The surface that the nanobody covered on its target, an archaeal DUF424 domain-containing protein, was built mostly of β-strands, bordered by loops and a short stretch of helix.

Target sequence: MPIRMKVYHRGKETLVAAADADLIGKTFREGKLKIEVGKFYEGDVVTEEAFLDHLKLATIGNFVGKETIDAAKRGGYASDDGVLWIGGVPHAQYVLMIG

Starting nanobody (VHH): QVQLVETGGGLVQPGGSLRLSCTASGFDVEYNYMRWVRQAPGKGLEWLSGISALSGSTTYADSVKGRFTISRDNAKNTLYLQMNSLQPDDTAVYFCAALPLLLPDGPLDPDNFAYWGQGTQVTVSS

Predicted structure:
Amino acid sequence: MPIRMKVYHRGKETLVAAADADLIGKTFREGKLKIEVGKFYEGDVVTEEAFLDHLKLATIGNFVGKETIDAAKRGGYASDDGVLWIGGVPHAQYVLMIG
Amino acid sequence: QVQLVETGGGLVQPGGSLRLSCTASGFDVEYNYMRWVRQAPGKGLEWLSGISALSGSTTYADSVKGRFTISRDNAKNTLYLQMNSLQPDDTAVYFCAALPLLLPDGPLDPDNFAYWGQGTQVTVSS
Repeated sequence: MPIRMKVYHRGKETLVAAADADLIGKTFREGKLKIEVGKFYEGDVVTEEAFLDHLKLATIGNFVGKETIDAAKRGGYASDDGVLWIGGVPHAQYVLMIG
Repeated sequence: QVQLVETGGGLVQPGGSLRLSCTASGFDVEYNYMRWVRQAPGKGLEWLSGISALSGSTTYADSVKGRFTISRDNAKNTLYLQMNSLQPDDTAVYFCAALPLLLPDGPLDPDNFAYWGQGTQVTVSS
């Protein structure tokens, strides 16, 4: 499954938004929780290597989908206890404290 | 709409303690990454602490580790920062912030990564 990745810069923050390609354009809901996998995630198709290389420079990661999160876990940017499931779709965040 | 309101700031003597509160509306603190950030006079933003969505795992900047404690009360939808052993260098405006990840309504805005409160002033002085 290809990973779609978009990078945002604002001030000191670098955010990597990434999602499984087949989730782009979809919305998942469970109770009052909702994930819209829209333009925020709709970026370039990247390899896992390129994805993890960008995460080395990121202060924030925002990941949706099993393949994207598994890749983030392999790189040390996500863990099972940080995964939230909404409508059968996993979401995880990564935050770097820059001191 | 999303709103964050900080309270609990004030004037305190060196060595004293304060507890800051941040009440959220428009989203649940439990399901979003929450953090505390401060800005001292004439300085840039300094990240202090964060608490992860769901699990509530906490992280701290070295400058405050051991003195500050982040926590949350999901039933009150409120984030806290307990600050102990305060020193003059801790004087700043303190902000809480949330990442715009699991909002009930509206699209994510790439120009607004985080929602910020207006801040609460903490002054540590004799």

Every structure and binding outcome described here was predicted by computation, and none was measured. Residues are numbered sequentially along each chain. All substitutions were in the binder, and each variant was compared with its parent, the best design up to that point. The starting nanobody could not be placed on the target with confidence.

Y33F/L102I/F113I, spanning CDR1 and CDR3, was predicted to be tolerated, with no clear gain. The new F33 lay against target V95 and M97, I102 against target L84 and H91, and I113 against target R10 and L15. These largely nonpolar contacts were plausible but brought no advantage, and the starting design remained the parent.

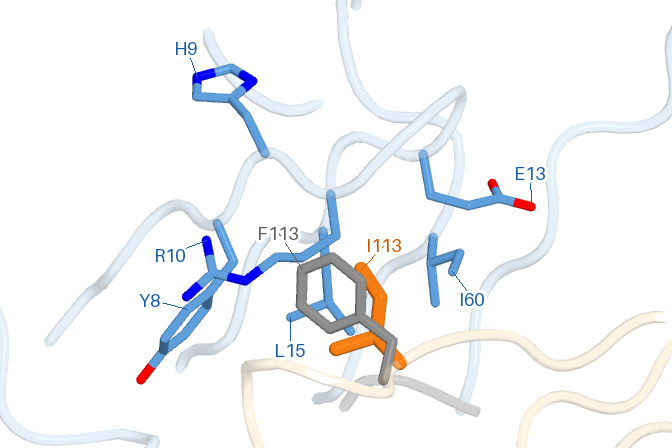
F113I beside target R10, L15 and I60, with the old side chain in gray, the new one in orange and target residues in blue. In every panel, a dashed line is a polar contact in that particular model; the discussion ignores those that don't recur across predictions.

L108P/D111G, in CDR3, was predicted to boost binding. The nanobody now took a defined position, with P108 against target F40 and the backbone of G111 hydrogen-bonded to target R10. Proline restricts a backbone whereas glycine permits unusual turns, so together they may have favored a loop shape that fitted. This variant became the parent.

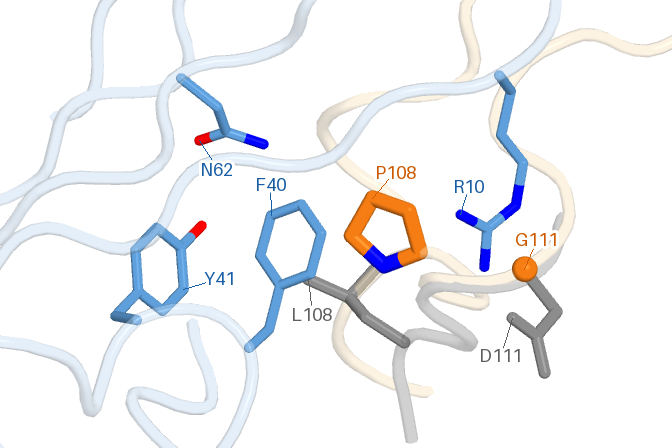
L108P/D111G with target R10, F40, Y41 and N62.

With the CDR3 pair D105M/F113Q, the modelled interface deteriorated sharply, and no reliable placement remained. D105 had only grazed target K34 and E36, but F113 had nestled among target Y8, R10, E13, L15 and I60. Trading that ring for a polar amide was the likelier cause, although the substitutions were not separated.

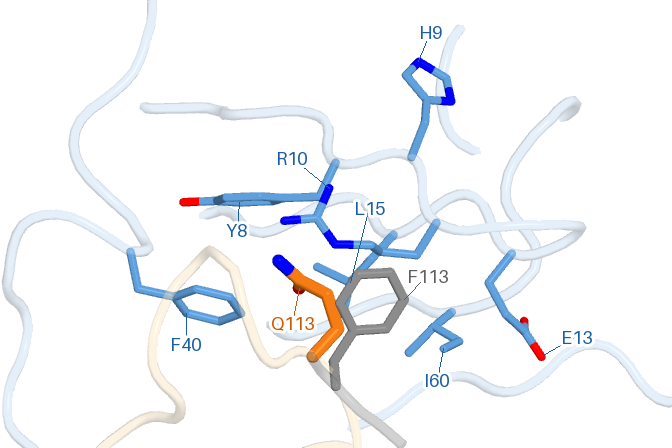
F113Q among target Y8, R10, E13, L15 and I60.

S55L/L102Q came out far behind in the prediction. In the parent, S55 of CDR2 had rested on target D81, and L102 on target I86 and H91; the variant could not be positioned confidently. A greasy side chain beside a carboxylate and an amide in a largely nonpolar contact could both have been mismatches.

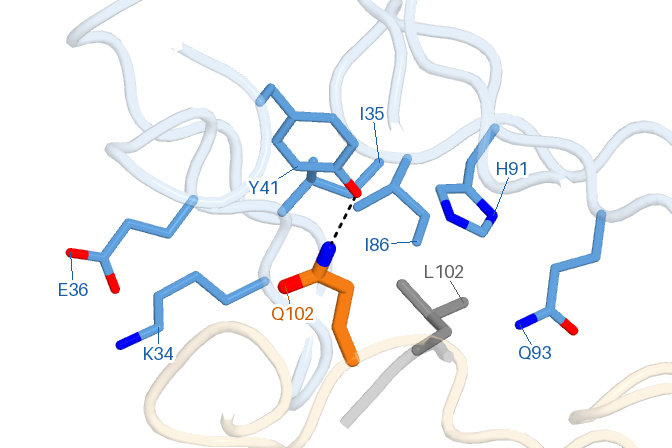
L102Q near target I35, I86 and H91.

L102V/L103F/P110E, all in CDR3, was predicted to diminish binding and gave no dependable model of the complex. It shortened the side chain that met target I86 and H91, enlarged one that had brushed target K34, and replaced a proline lying on target Y8 with a flexible, charged residue. Any of these might have unsettled the loop.

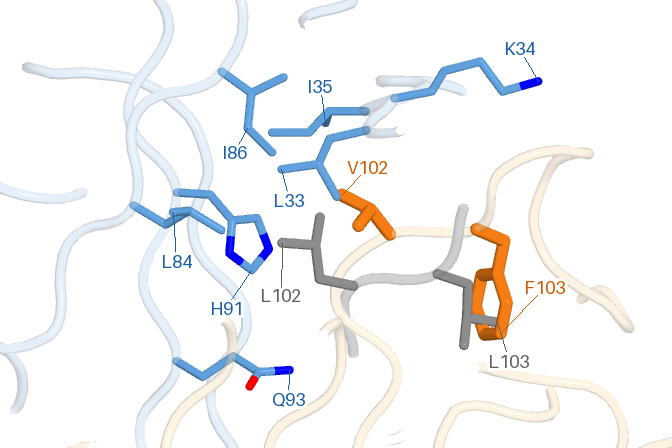
L102V/L103F with target K34, I35, I86 and H91.

L102V/L103F/A114F was predicted to be highly advantageous. The binder shifted: its residue 102 left target I86 and H91 for I35 and Y41, F103 met the ring of target F40, and F114 reached target I60, where alanine had made no lasting contact. Backbone hydrogen bonding to target Q93 passed from binder Y31 to Y33 and L99, while some contact with target V95 and M97 was given up.

Broader hydrophobic contact probably outweighed those losses. Because the preceding variant also carried L102V/L103F, the difference lay in adding F114, keeping P110, or both. All three substitutions were carried forward.

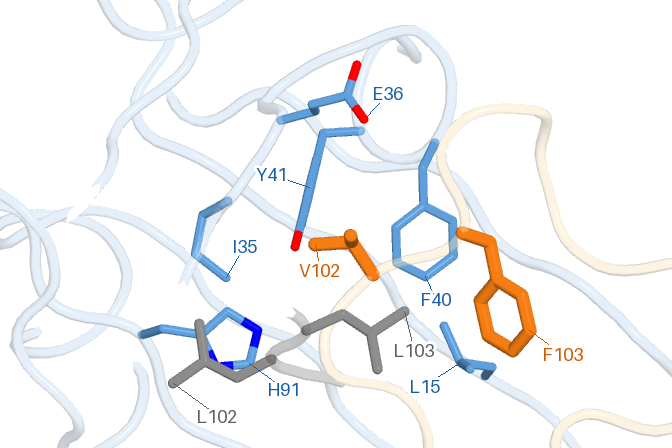
L102V/L103F near target I35, F40 and Y41, with the earlier binder superimposed on the new pose.

The CDR3 variant P100N/P104V/D109R fell behind this new parent in the prediction. P100 had made a backbone hydrogen bond to target Q93, P104 had touched target E36, and D109 had lain against target R10. None of the replacements held a steady contact, and binder L101 lost its hold on target I35 and N62. Removing the prolines may have loosened the loop, and the arginine may have been repelled by target R10.

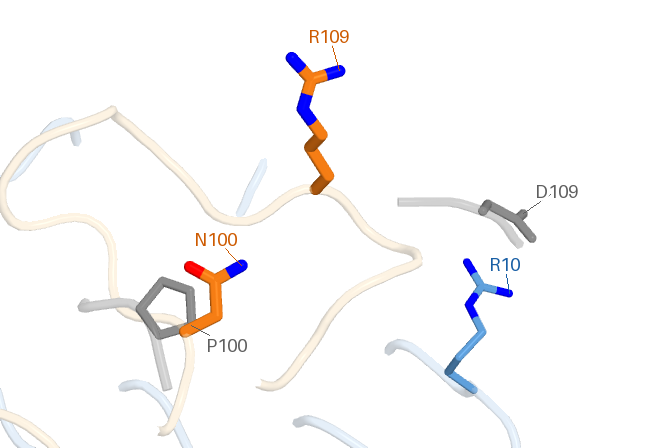
P100N/D109R with target R10.

Y33M/L54Q/G111S, touching every CDR, was predicted to be severely damaging, and left the binder's position uncertain. Y33 had covered target V95 while bonding to Q93, L54 had lain across target G82, V83 and L84, and G111 had skimmed target R10. Loss of the ring, a polar group on a nonpolar patch and reduced backbone freedom were all possible causes.

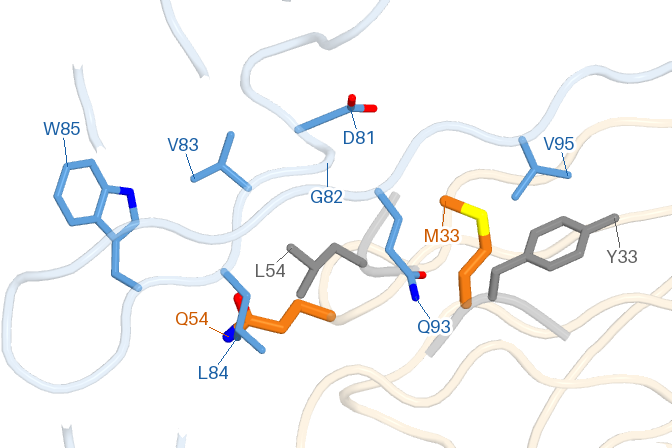
L54Q and Y33M with target G82, V83, L84, Q93 and V95.

P100F alone was predicted to diminish binding greatly. The phenylalanine found no stable partner, the backbone hydrogen bonds from binder positions 99 and 100 to target Q93 disappeared, and binder L101 parted from target I35. The spread of losses to both neighbors suggested that proline served to hold this part of CDR3 in shape.

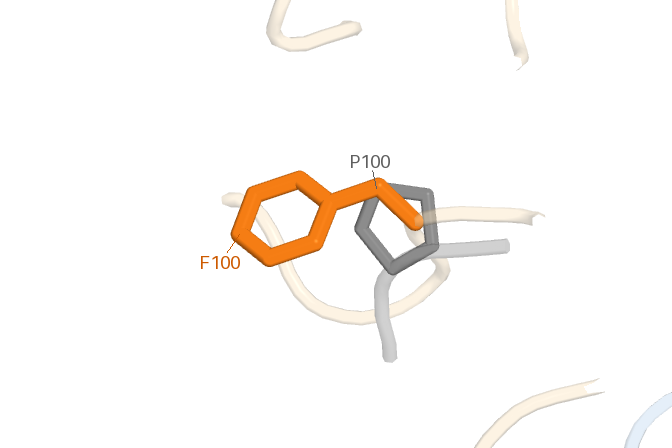
P100F, with no target residue near enough to be drawn.

Y31G/A53Y/L99P also came out far behind, with no trustworthy prediction of its placement. Y31 had leaned on target L33 and L84, A53 had sat at the edge of target D81 and Q93, and L99 had contacted target I60 and Q93. Glycine removed an aromatic surface, tyrosine may have crowded the interface, and proline, lacking an amide hydrogen, may have disrupted backbone bonding to target Q93.

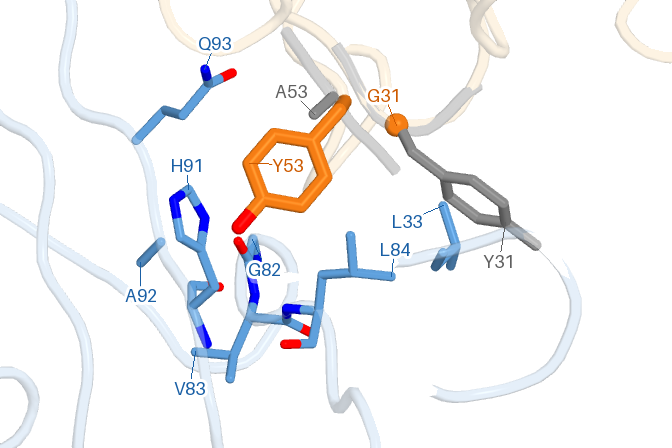
A53Y and Y31G near target L33, L84 and Q93, with the variant superimposed on the parent's pose.

The modelled interface deteriorated markedly with P104K/F113Y. Y113 kept most of the phenylalanine's neighbors and hydrogen-bonded to the backbone of target R10 and E13, but no longer met target Y8. K104 scarcely reached target E36, on which the proline had rested, and CDR3 lost contacts with target I35 and Y41. The added polar bonds apparently could not make up for a poorer fit along the loop.

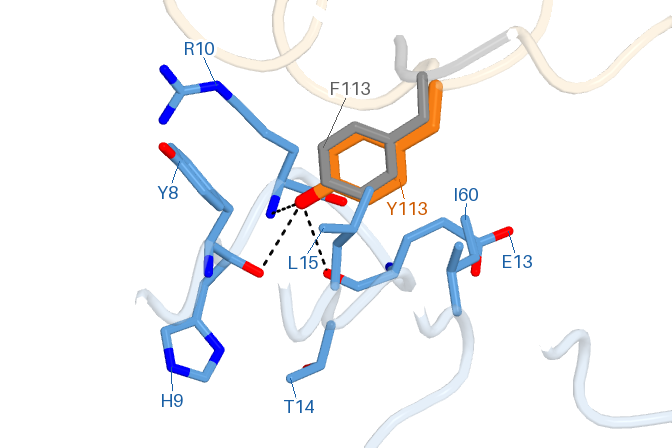
F113Y among target Y8, R10, E13, L15 and I60.

R35M, in CDR1, was predicted to be very damaging. The arginine had formed a salt bridge with target E13, whereas methionine, long but uncharged, made no persistent contact. Binder Y33 also lost its backbone bond to target Q93. As the only substitution, it pointed to the charge pair as an important anchor.

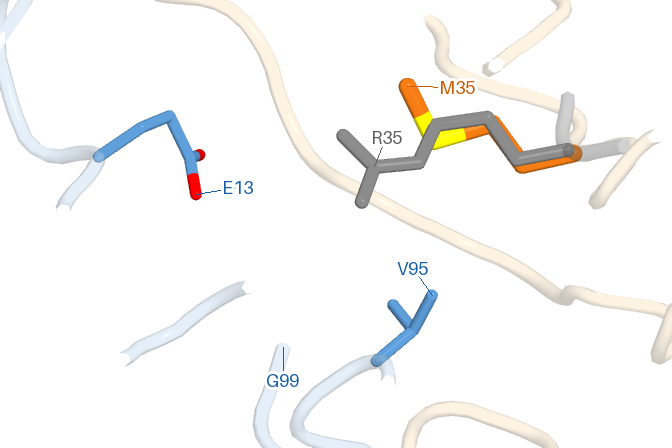
R35M with target E13, V95 and G99.

L101N/G111W/F113Y was predicted to diminish binding steeply. L101 had fitted among target I35, L84 and H91, its backbone bonded to target N62 and H91; N101 instead bonded to target H91 and lay against it and Q93. Although W111 gained contact with target Y8 and a backbone bond to R10, Y113 again missed that tyrosine. The binder shifted, drawing V102 and F103 away from target I35, Y41 and F40. Loss of the leucine's hydrophobic anchorage was a plausible contributor.

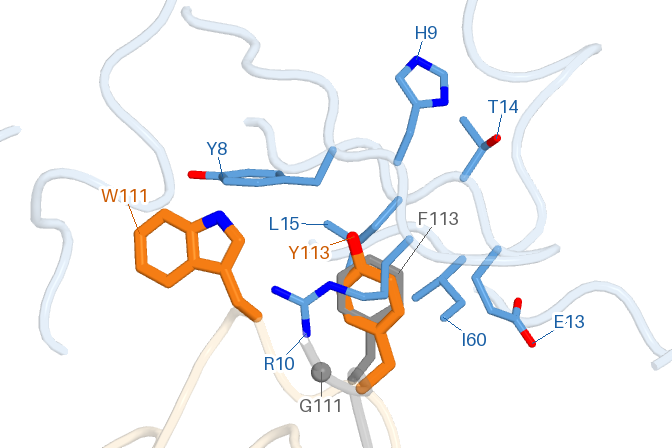
F113Y and G111W near target Y8, R10, E13 and L15.

N32G/L54I/P107L was predicted to be tolerated, finishing about level with the parent. Binder residue 32 stayed at the fringe of target Q93, I54 still covered target G82 and L84, and L107 retained target F40, though not the proline's contacts with Y8 and R10. Preserving nonpolar character at binder positions 54 and 107 probably softened the change. The parent was kept.

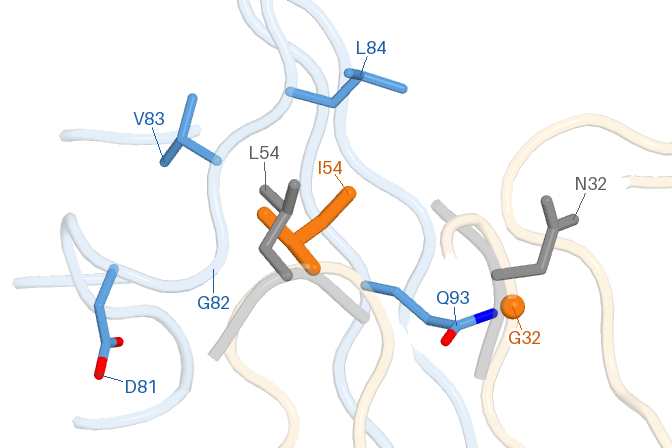
L54I and N32G with target G82, V83, L84 and Q93.

With S57R, in CDR2, the modelled interface improved. The serine had made no consistent contact, but arginine formed a salt bridge with target D81, and a hydrogen bond appeared between the backbones of binder P104 and target K39. The long cationic side chain seemed to reach a carboxylate that serine could not, without displacing existing contacts. The substitution was carried forward.

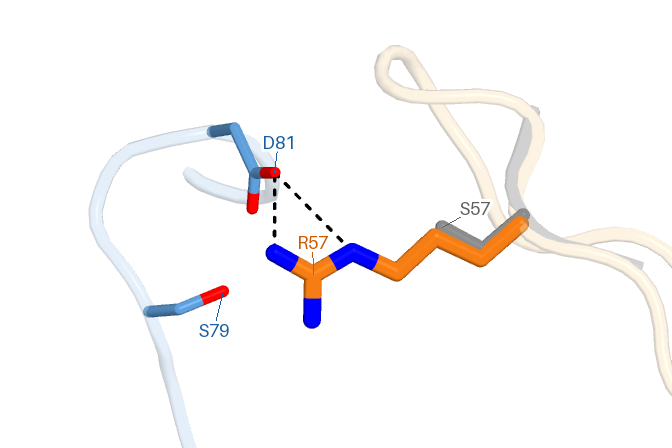
S57R beside target S79 and D81.

N32S/L101P was predicted to be strongly damaging. P101 preserved the backbone bonds to target N62 and H91 and still touched L84, but lacked the leucine's packing against target I35 and H91. S32 gave up only a glancing contact with target Q93, while binder Y33, W47 and V102 lost interactions elsewhere. Since binder position 32 had accepted glycine in an earlier variant, the proline was the more probable cause.

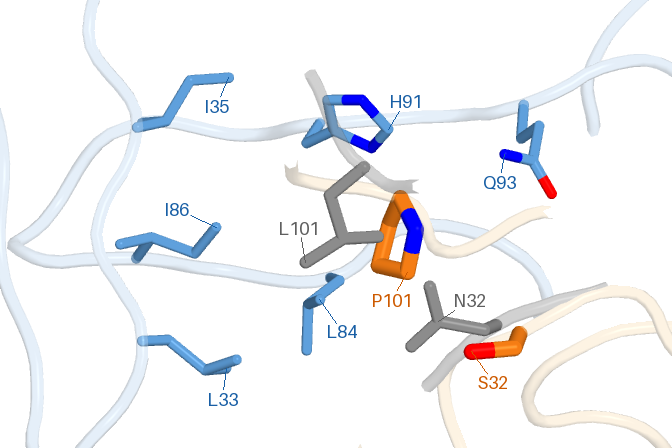
L101P and N32S with target I35, L84, H91 and Q93.

The best design overall was L102V/L103F/L108P/D111G/A114F with S57R added. It came out far ahead of the starting nanobody in the prediction, with a confidently modelled interface.

Final sequence: QVQLVETGGGLVQPGGSLRLSCTASGFDVEYNYMRWVRQAPGKGLEWLSGISALSGRTTYADSVKGRFTISRDNAKNTLYLQMNSLQPDDTAVYFCAALPLVFPDGPPDPGNFFYWGQGTQVTVSS

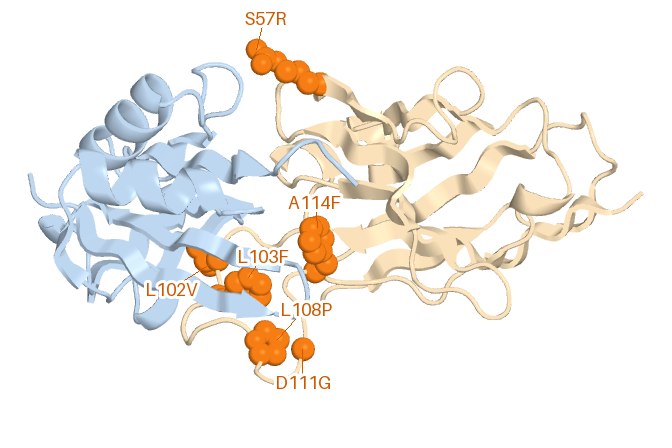
The final complex, with the target in pale blue, the binder in pale orange and side chains that differ from the start as orange spheres.

Against this target, the predictions favored a hydrophobic, well-shaped CDR3 supported by salt bridges from the other loops. Binder L101 fitted among target I35, L84 and H91, V102 and F103 covered target I35, Y41 and F40, and F113 and F114 shared the patch around target I60. P100 appeared to organize backbone hydrogen bonding to target Q93, and P108 with G111 seemed to suit the turn beside target R10. Outside CDR3, aromatic residues at binder positions 31 and 33 and a branched aliphatic one at 54 covered target L33, L84 and V95. Single substitutions supported arginine at binder positions 35 and 57, facing target E13 and D81 respectively.

The predictions most directly disfavored neutralizing binder R35 or replacing P100 with a bulky ring. They also went against variants that put polar side chains at binder positions 54, 101, 102 or 113, even tyrosine at 113, that introduced proline at 99 or 101, or that removed it from 104, although those lessons came from combined substitutions. New hydrogen bonds did not rescue variants in which the hydrophobic fit of CDR3 had slipped.